Lecture Notes: A Nanobody on the Helices of a Winged Helix Regulator

The target is a winged helix-turn-helix transcriptional regulator from Myxococcota, a bacterial DNA-binding protein. The site poses a mixed chemical problem. Its helices display many acidic side chains, yet leucine, alanine and phenylalanine lie among them, with a few arginines nearby. How can one binder surface satisfy both the negative charge and the greasy patches? The binder is a nanobody, which meets the target through three loops, CDR1 to CDR3. Structures and binding changes alike are computed here; no experiment has confirmed them.

Target sequence: MSDAKRQRAAADIAALLDTPLLRALAEPARLEVLKVLLVHGRGDVASIAEHLPQDRSVVSRHLQTLEDAGVVRSTREGRHRLYEIEGDFLVERFDFLAARMRQLSSICCPPVTDTKKKRA
Starting nanobody sequence: QVQLQESGGGLVQAGGSLRLSCAASEHTFDYYAGGWFRQAPGKEREFVAAISPLGRVTYYADSVKGRFTISRDNAKRTQYLQMSSLKPEDTAVYYCAANFIGGNLTRERNYAYWGQGTQVTVSS

Numbering is sequential along each chain. In the starting model, binder Arg56 (CDR2) and Arg107 (CDR3) form salt bridges with target Asp95 and Asp68. Binder Tyr31 (CDR1) lies against target Phe96 and Arg100, while Phe100 and Ile101 (CDR3) cover Ala15 and Leu16. Each trial below alters the parent, meaning the best design so far.

Trial 1. The substitution is F100V, in CDR3. Predicted affinity is essentially unchanged, so the parent keeps Phe100. Phe100 packs against target Ala15, and the smaller Val100 makes no lasting contact. Binder Tyr31 picks up packing on target Leu16, which may compensate for the loss.

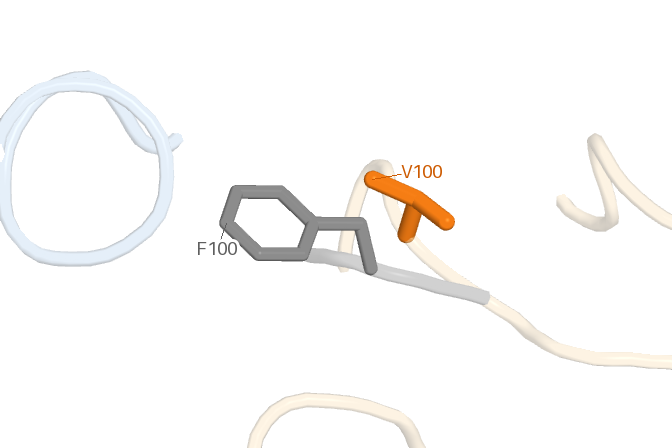
Close-up of F100V, the old binder laid onto the new pose, with the old side chain gray and the new one orange; target residues are blue in these close-ups, but none is near enough to be drawn here. Each close-up shows one of several predicted models, with close polar atoms joined by dashes; the discussion ignores those that don't recur across predictions.

Trial 2. The substitution is S52G, in CDR2. The variant is predicted to boost binding and becomes the parent, carrying Gly52. Ser52 hydrogen-bonds to target Glu92; Gly52 only grazes it. In exchange, the backbone of binder Gly55 hydrogen-bonds to Glu92 and Pro53 packs on Phe96. Glu92 therefore keeps a polar partner, which may be why losing the serine is tolerated.

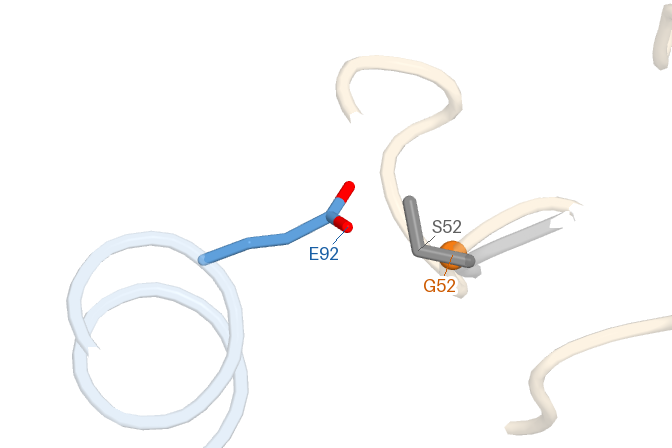
Close-up of S52G, with target Glu92.

Trial 3. The substitution is N104M, in CDR3. The variant scores below the parent, and Asn104 stays. The backbone pairing between residue 104 and target Asp68 survives, and Met104 adds packing on Glu67 and Asp68. Binder Val57 also gains a backbone hydrogen bond to Glu92. A greasy side chain set against two acids is probably a poor match, despite the added contact.

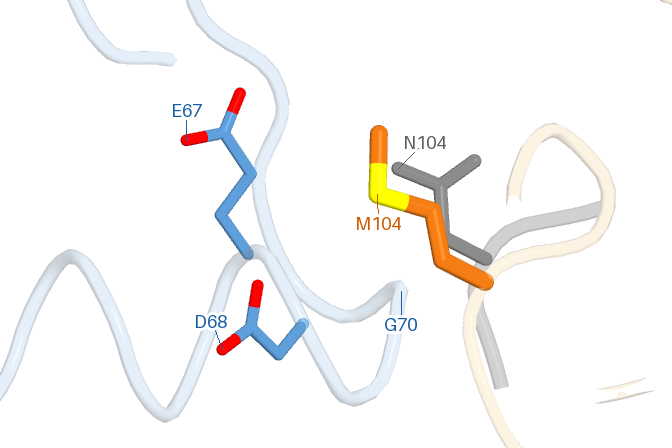
Close-up of N104M, with target Glu67, Asp68 and Gly70.

Trial 4. The substitutions are T28D + G102Y + R107S, in CDR1 and CDR3. The modelled interaction gets much weaker, and none is kept. In the parent, Thr28 brushes target Asp12, Gly102 lies lightly near Leu21, Ala69, Phe89 and Arg93, and Arg107 bridges Glu67 and Asp68. The variant's pose is too uncertain to read new contacts. Trading positive charge for negative beside acids is a likely handicap, but the three effects cannot be separated.

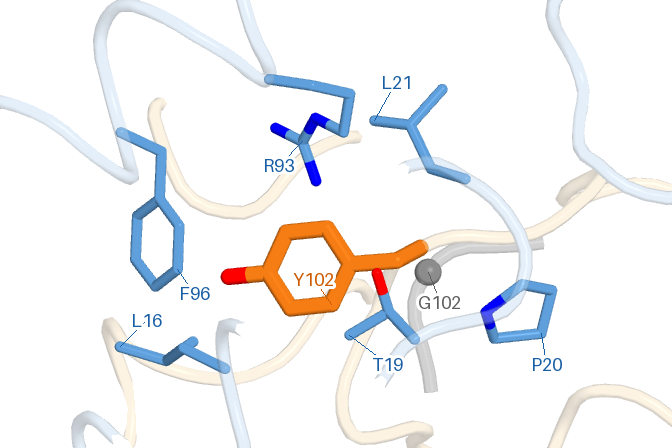
Close-up of G102Y, with target Leu16, Thr19, Pro20, Leu21, Arg93 and Phe96.

Trial 5. The substitution is G102Y, now alone. Predicted affinity is lower, and the parent retains Gly102. Tyr102 packs on target Thr19 and Pro20, where glycine made only light contacts. Meanwhile binder Arg109 loses its salt bridge with Asp68. The new ring's bulk may cost more than its packing returns.

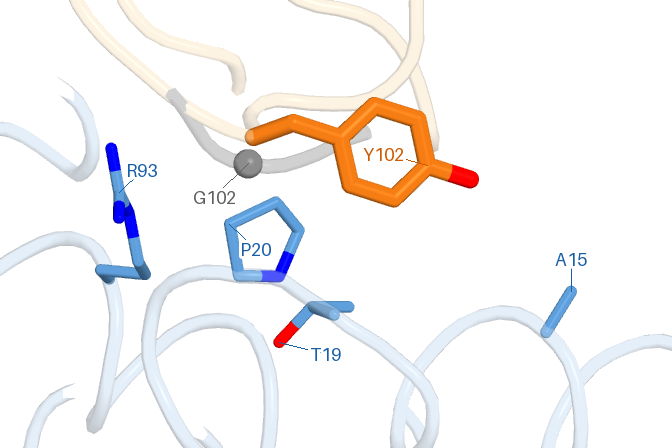
Close-up of G102Y, with target Ala15, Thr19, Pro20 and Arg93.

Trial 6. The substitutions are H27E + G102Y + G103Y, in CDR1 and CDR3. The variant scores far below the parent, which stays as it was. His27 has no lasting target contact, while Gly102 and Gly103 both sit lightly near Ala69, Phe89 and Arg93. No trustworthy pose emerges for the variant. Two large rings replacing neighboring glycines may simply be too bulky, though the contribution of H27E remains unknown.

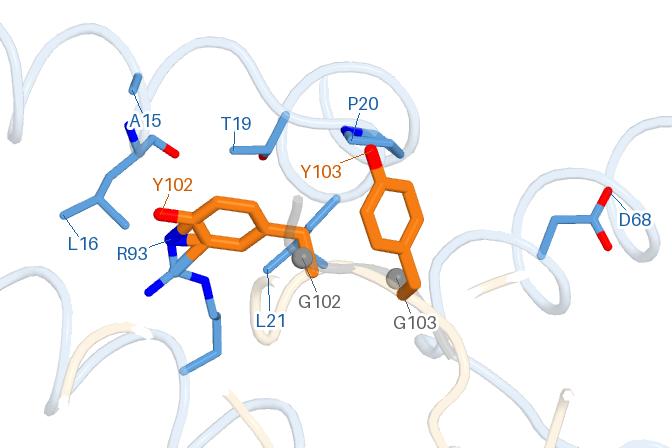
Close-up of G102Y and G103Y, with target Ala15, Leu16, Thr19, Pro20, Leu21, Asp68 and Arg93.

Trial 7. The substitutions are P53F + F100L + R107K, in CDR2 and CDR3. Predicted affinity barely moves, so all three are set aside. Phe53 packs on target Arg93 and Phe96, and its backbone hydrogen-bonds to Glu92, as does that of Val57. Against this, Leu100 loses the packing on Ala15, and Lys107 loses the salt bridges to Glu67 and Asp68. Gains in CDR2 may be offsetting losses in CDR3.

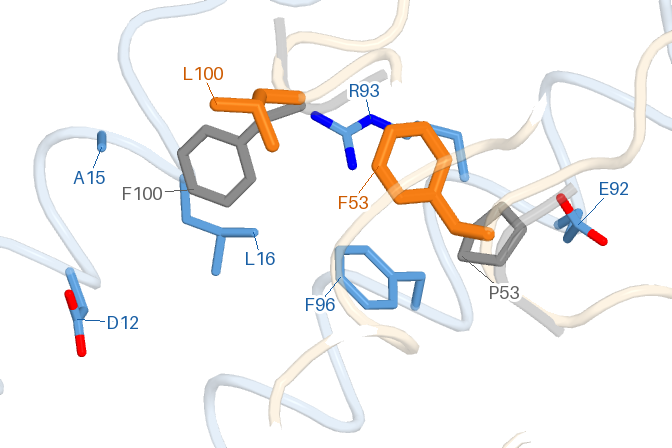
Close-up of P53F and F100L, with target Asp12, Ala15, Leu16, Glu92, Arg93 and Phe96.

Trial 8. The substitution is Y59T, in CDR2. It is predicted to diminish binding, and Tyr59 remains. Tyr59 hydrogen-bonds to target Glu86 and packs on it; Thr59 makes no lasting contact, probably because it is too short. Binder Val57 gains packing on Phe89 and a backbone hydrogen bond to Glu92, evidently not enough to compensate.

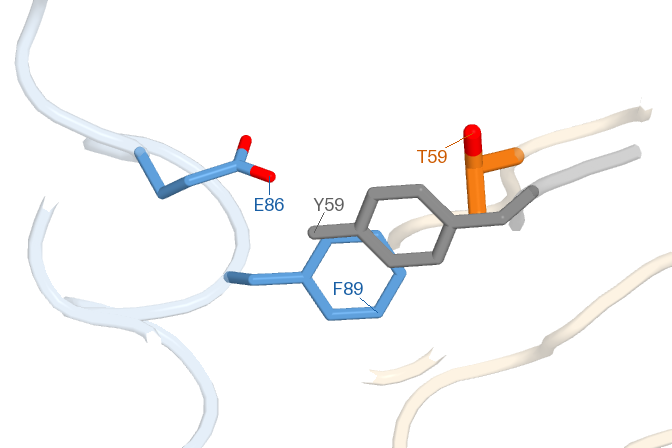
Close-up of Y59T, with target Glu86 and Phe89.

Trial 9. The substitution is Y31F, in CDR1. The modelled interaction gets stronger, and the new parent carries Phe31 alongside Gly52. Tyr31 packs on target Phe96 and Arg100, whereas Phe31 keeps only Arg100. The gains lie elsewhere: binder Val57 and Tyr59 pack on Phe89, and the Val57 backbone hydrogen-bonds to Glu92. Dropping a polar hydroxyl may suit this partly greasy area, but the contacts at position 31 do not themselves explain the result.

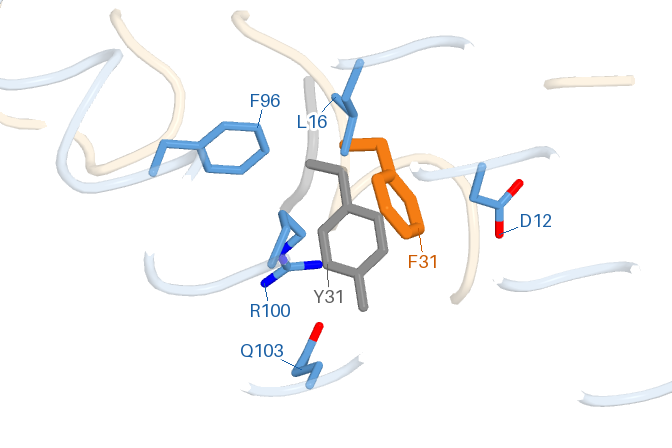
Close-up of Y31F, with target Asp12, Leu16, Phe96, Arg100 and Gln103.

Trial 10. The substitutions are P53V + I101H + A112D, in CDR2 and CDR3. The variant scores above the parent, and all three are carried forward. Val53 keeps the packing on target Phe96 and adds a backbone hydrogen bond to Glu92, though it gives up packing on Glu92. Ile101 only grazes Thr19 and Pro20, while the backbone of His101 hydrogen-bonds to Thr19. Residue 112 has no lasting contact in either form, and Tyr59 loses its hydrogen bond to Glu86. The new backbone bonds may help, but no single substitution can claim the gain.

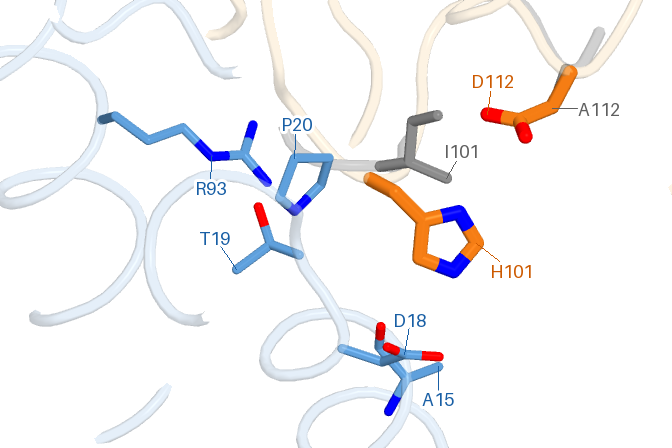
Close-up of I101H and A112D, with target Ala15, Asp18, Thr19, Pro20 and Arg93.

Trial 11. The substitution is N99D, in CDR3. Predicted affinity is lower, and Asn99 stays. Neither side chain has a lasting target contact. Around it, binder Phe31 loses packing on Leu16, and Phe100 loses Ala15 and Leu16; Val53 gains packing on Glu92. An extra negative charge may be unwelcome near so acidic a surface, but the contacts show only an indirect effect.

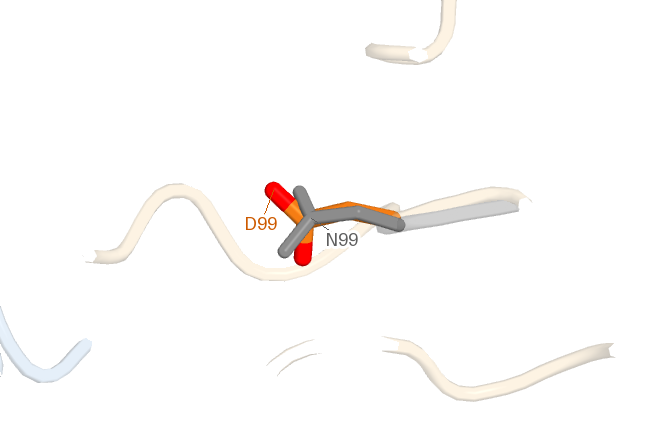
Close-up of N99D, with no target residue near enough to be drawn.

Trial 12. The substitutions are G52K + Y59V + F100I, in CDR2 and CDR3. The modelled interaction gets far weaker, and the parent is unchanged. In it, Gly52 touches target Glu92 lightly, Tyr59 does the same with Glu86 and Phe89, and Phe100 packs on Ala15 and Leu16. The variant's pose cannot be trusted. Losing two aromatic side chains may hurt, but the trial does not apportion blame.

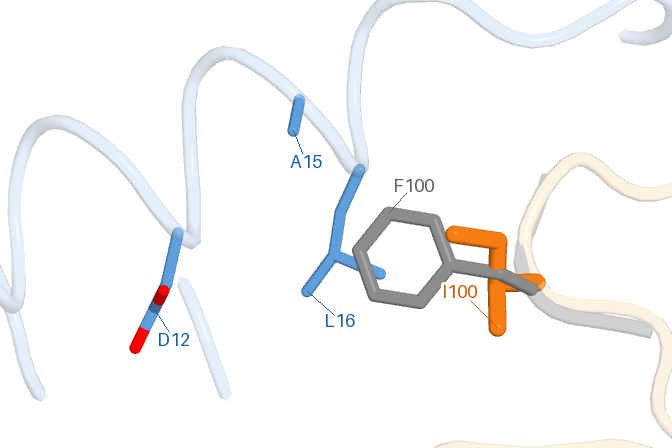
Close-up of F100I, the variant laid onto the earlier design's pose, with target Asp12, Ala15 and Leu16.

Trial 13. The substitutions are F31L + G52S + H101I, one in each CDR. The variant scores below the parent, so Phe31, Gly52 and His101 remain. Leu31 keeps target Phe96 and Arg100 but loses Asp12 and Leu16. Ser52 hydrogen-bonds to Glu92, yet the backbone bonds from Gly55 and Val57 to that residue vanish. Ile101 packs on Pro20 and gives up the backbone bond to Thr19. Overall, the lost polar contacts probably outweigh the new ones.

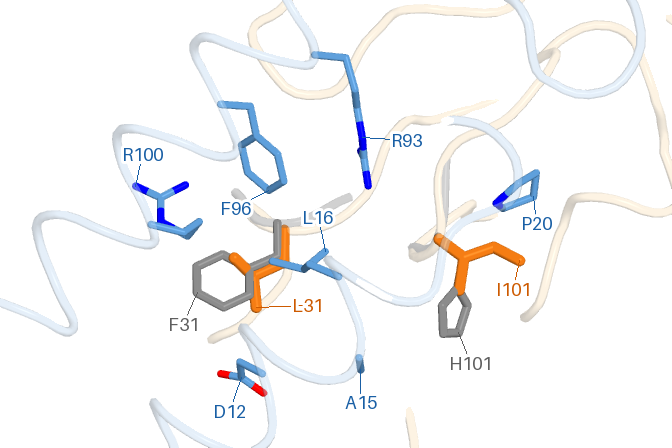
Close-up of F31L and H101I, with target Asp12, Ala15, Leu16, Pro20, Arg93, Phe96 and Arg100.

Trial 14. The substitution is R107D, in CDR3. It is predicted to diminish binding, and Arg107 is retained. Arg107 forms salt bridges with target Glu67 and Asp68; Asp107 has no lasting contact. Like charges repel, which is the likely reason. Packing of binder Phe31 on Leu16 and of Arg56 on Asp95 also disappears.

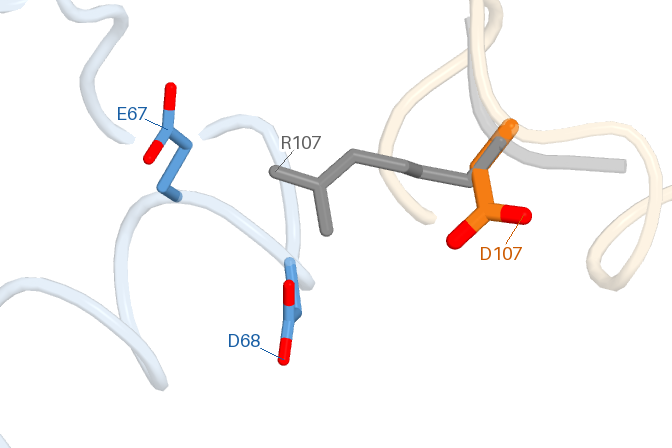
Close-up of R107D, with target Glu67 and Asp68.

Trial 15. The substitutions are G103Q + N104I + R107K, all in CDR3. Predicted affinity is much lower, and the parent keeps its original trio. There, Gly103 lies lightly against Pro20, Asp68, Ala69, Gly70 and Phe89. The Asn104 side chain hydrogen-bonds to the backbone of Glu67, its backbone pairs with that of Asp68, and Arg107 bridges both acids. The variant yields no dependable pose. Ile104 cannot replace the asparagine side chain's hydrogen bond, a plausible part of the loss.

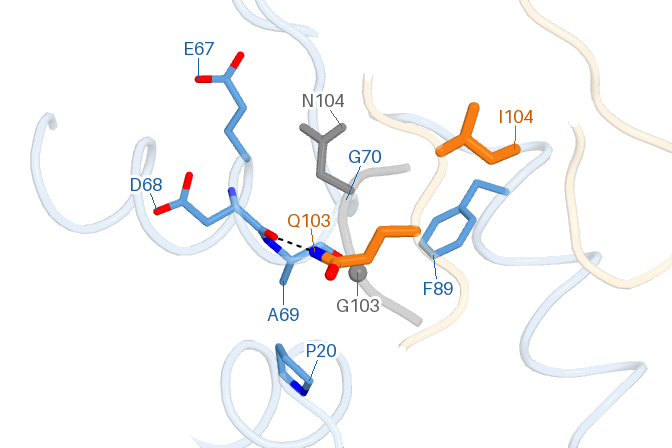
Close-up of G103Q and N104I, with target Pro20, Glu67, Asp68, Ala69, Gly70 and Phe89.

Trial 16. The substitution is R56S, in CDR2. The modelled interaction gets weaker, and Arg56 stays. Ser56 keeps the backbone hydrogen bond to target Glu92 and adds a second hydrogen bond to it. What goes is the salt bridge with Asp95, along with packing on Glu92 and Asp95; binder Phe31 also loses Leu16. Serine has no positive charge to offer Asp95, which probably matters most.

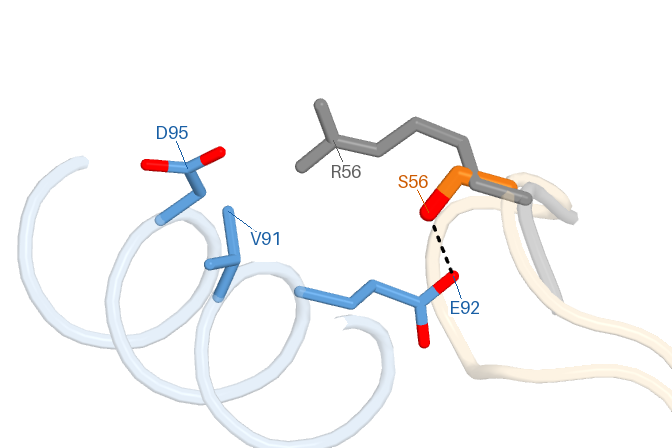
Close-up of R56S, with target Val91, Glu92 and Asp95.

Trial 17. The substitution is G102Y, tested again in the newer parent. The variant scores below it, and Gly102 is kept. Tyr102 packs on target Leu16, Thr19, Arg93 and Phe96, and binder Tyr59 regains its hydrogen bond to Glu86. However, Phe100 loses Ala15 and Leu16, and His101 loses its backbone bond to Thr19. The large ring may be crowding out its neighbors.

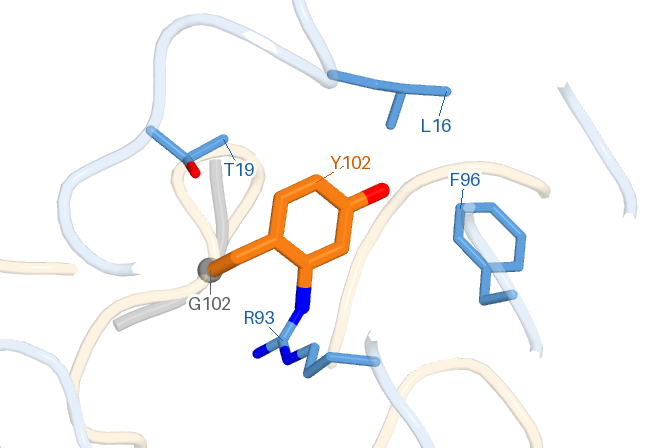
Close-up of G102Y in the newer parent, with target Leu16, Thr19, Arg93 and Phe96.

Trial 18. The substitution is H101Y, in CDR3. Predicted affinity is lower, and His101 stays. Tyr101 packs on target Ala15 but gives up the backbone hydrogen bond to Thr19. Binder Phe31 and Phe100 both lose packing on Leu16. One new aromatic contact probably does not repay those losses.

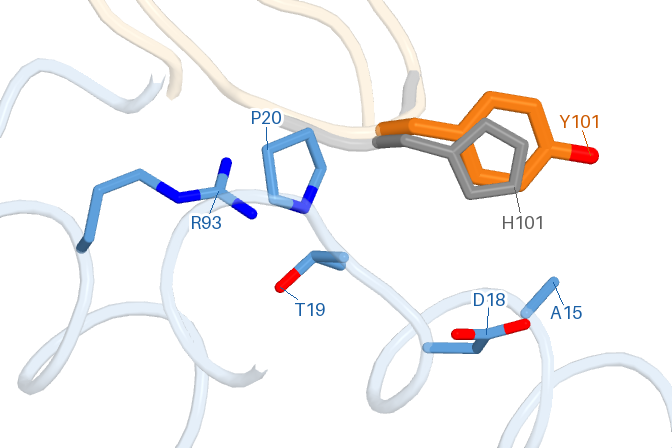
Close-up of H101Y, with target Ala15, Asp18, Thr19, Pro20 and Arg93.

The best design is therefore the parent formed in trial 10, which combines Y31F + S52G + P53V + I101H + A112D. Its predicted affinity is far higher than that of the starting nanobody, and its modelled interface carries moderate confidence.

Final nanobody sequence: QVQLQESGGGLVQAGGSLRLSCAASEHTFDFYAGGWFRQAPGKEREFVAAIGVLGRVTYYADSVKGRFTISRDNAKRTQYLQMSSLKPEDTAVYYCAANFHGGNLTRERNYDYWGQGTQVTVSS

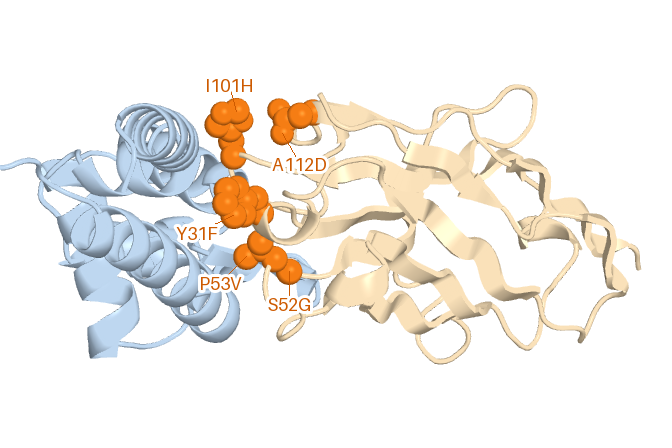
The whole final complex, target pale blue and binder pale orange, with the side chains that differ from the start shown as orange spheres.

What does this target want from a binder? The predictions favor positive charge facing its acids: Arg56 toward Asp95, and Arg107 toward Glu67 and Asp68. Serine at 56 and aspartate at 107 each score worse alone; lysine at 107 was tried only in combinations, so its merit is unclear. Arg109 also bridges Asp68 but was never varied.

Glu92 is served mainly by the CDR2 backbone, from Val53 to Val57. Small Gly52 is favored over serine there. Valine at 53 looks suitable, though it arrived with two other changes.

For the greasy patches, the predictions favor phenylalanine over tyrosine at 31, beside Leu16 and Phe96. Position 100 wants a hydrophobic side chain, but phenylalanine and valine scored alike in the starting design. Tyr59 is favored over threonine, and Asn104 over methionine. His101 outscores tyrosine, while its advantage over isoleucine was never isolated.

Finally, avoid bulk at Gly102, where tyrosine scored worse alone in two different parents. Caution is sensible at Gly103 too, though it was changed only in combinations. Avoid added negative charge at 99 and 107. The value of Asp112 remains unresolved.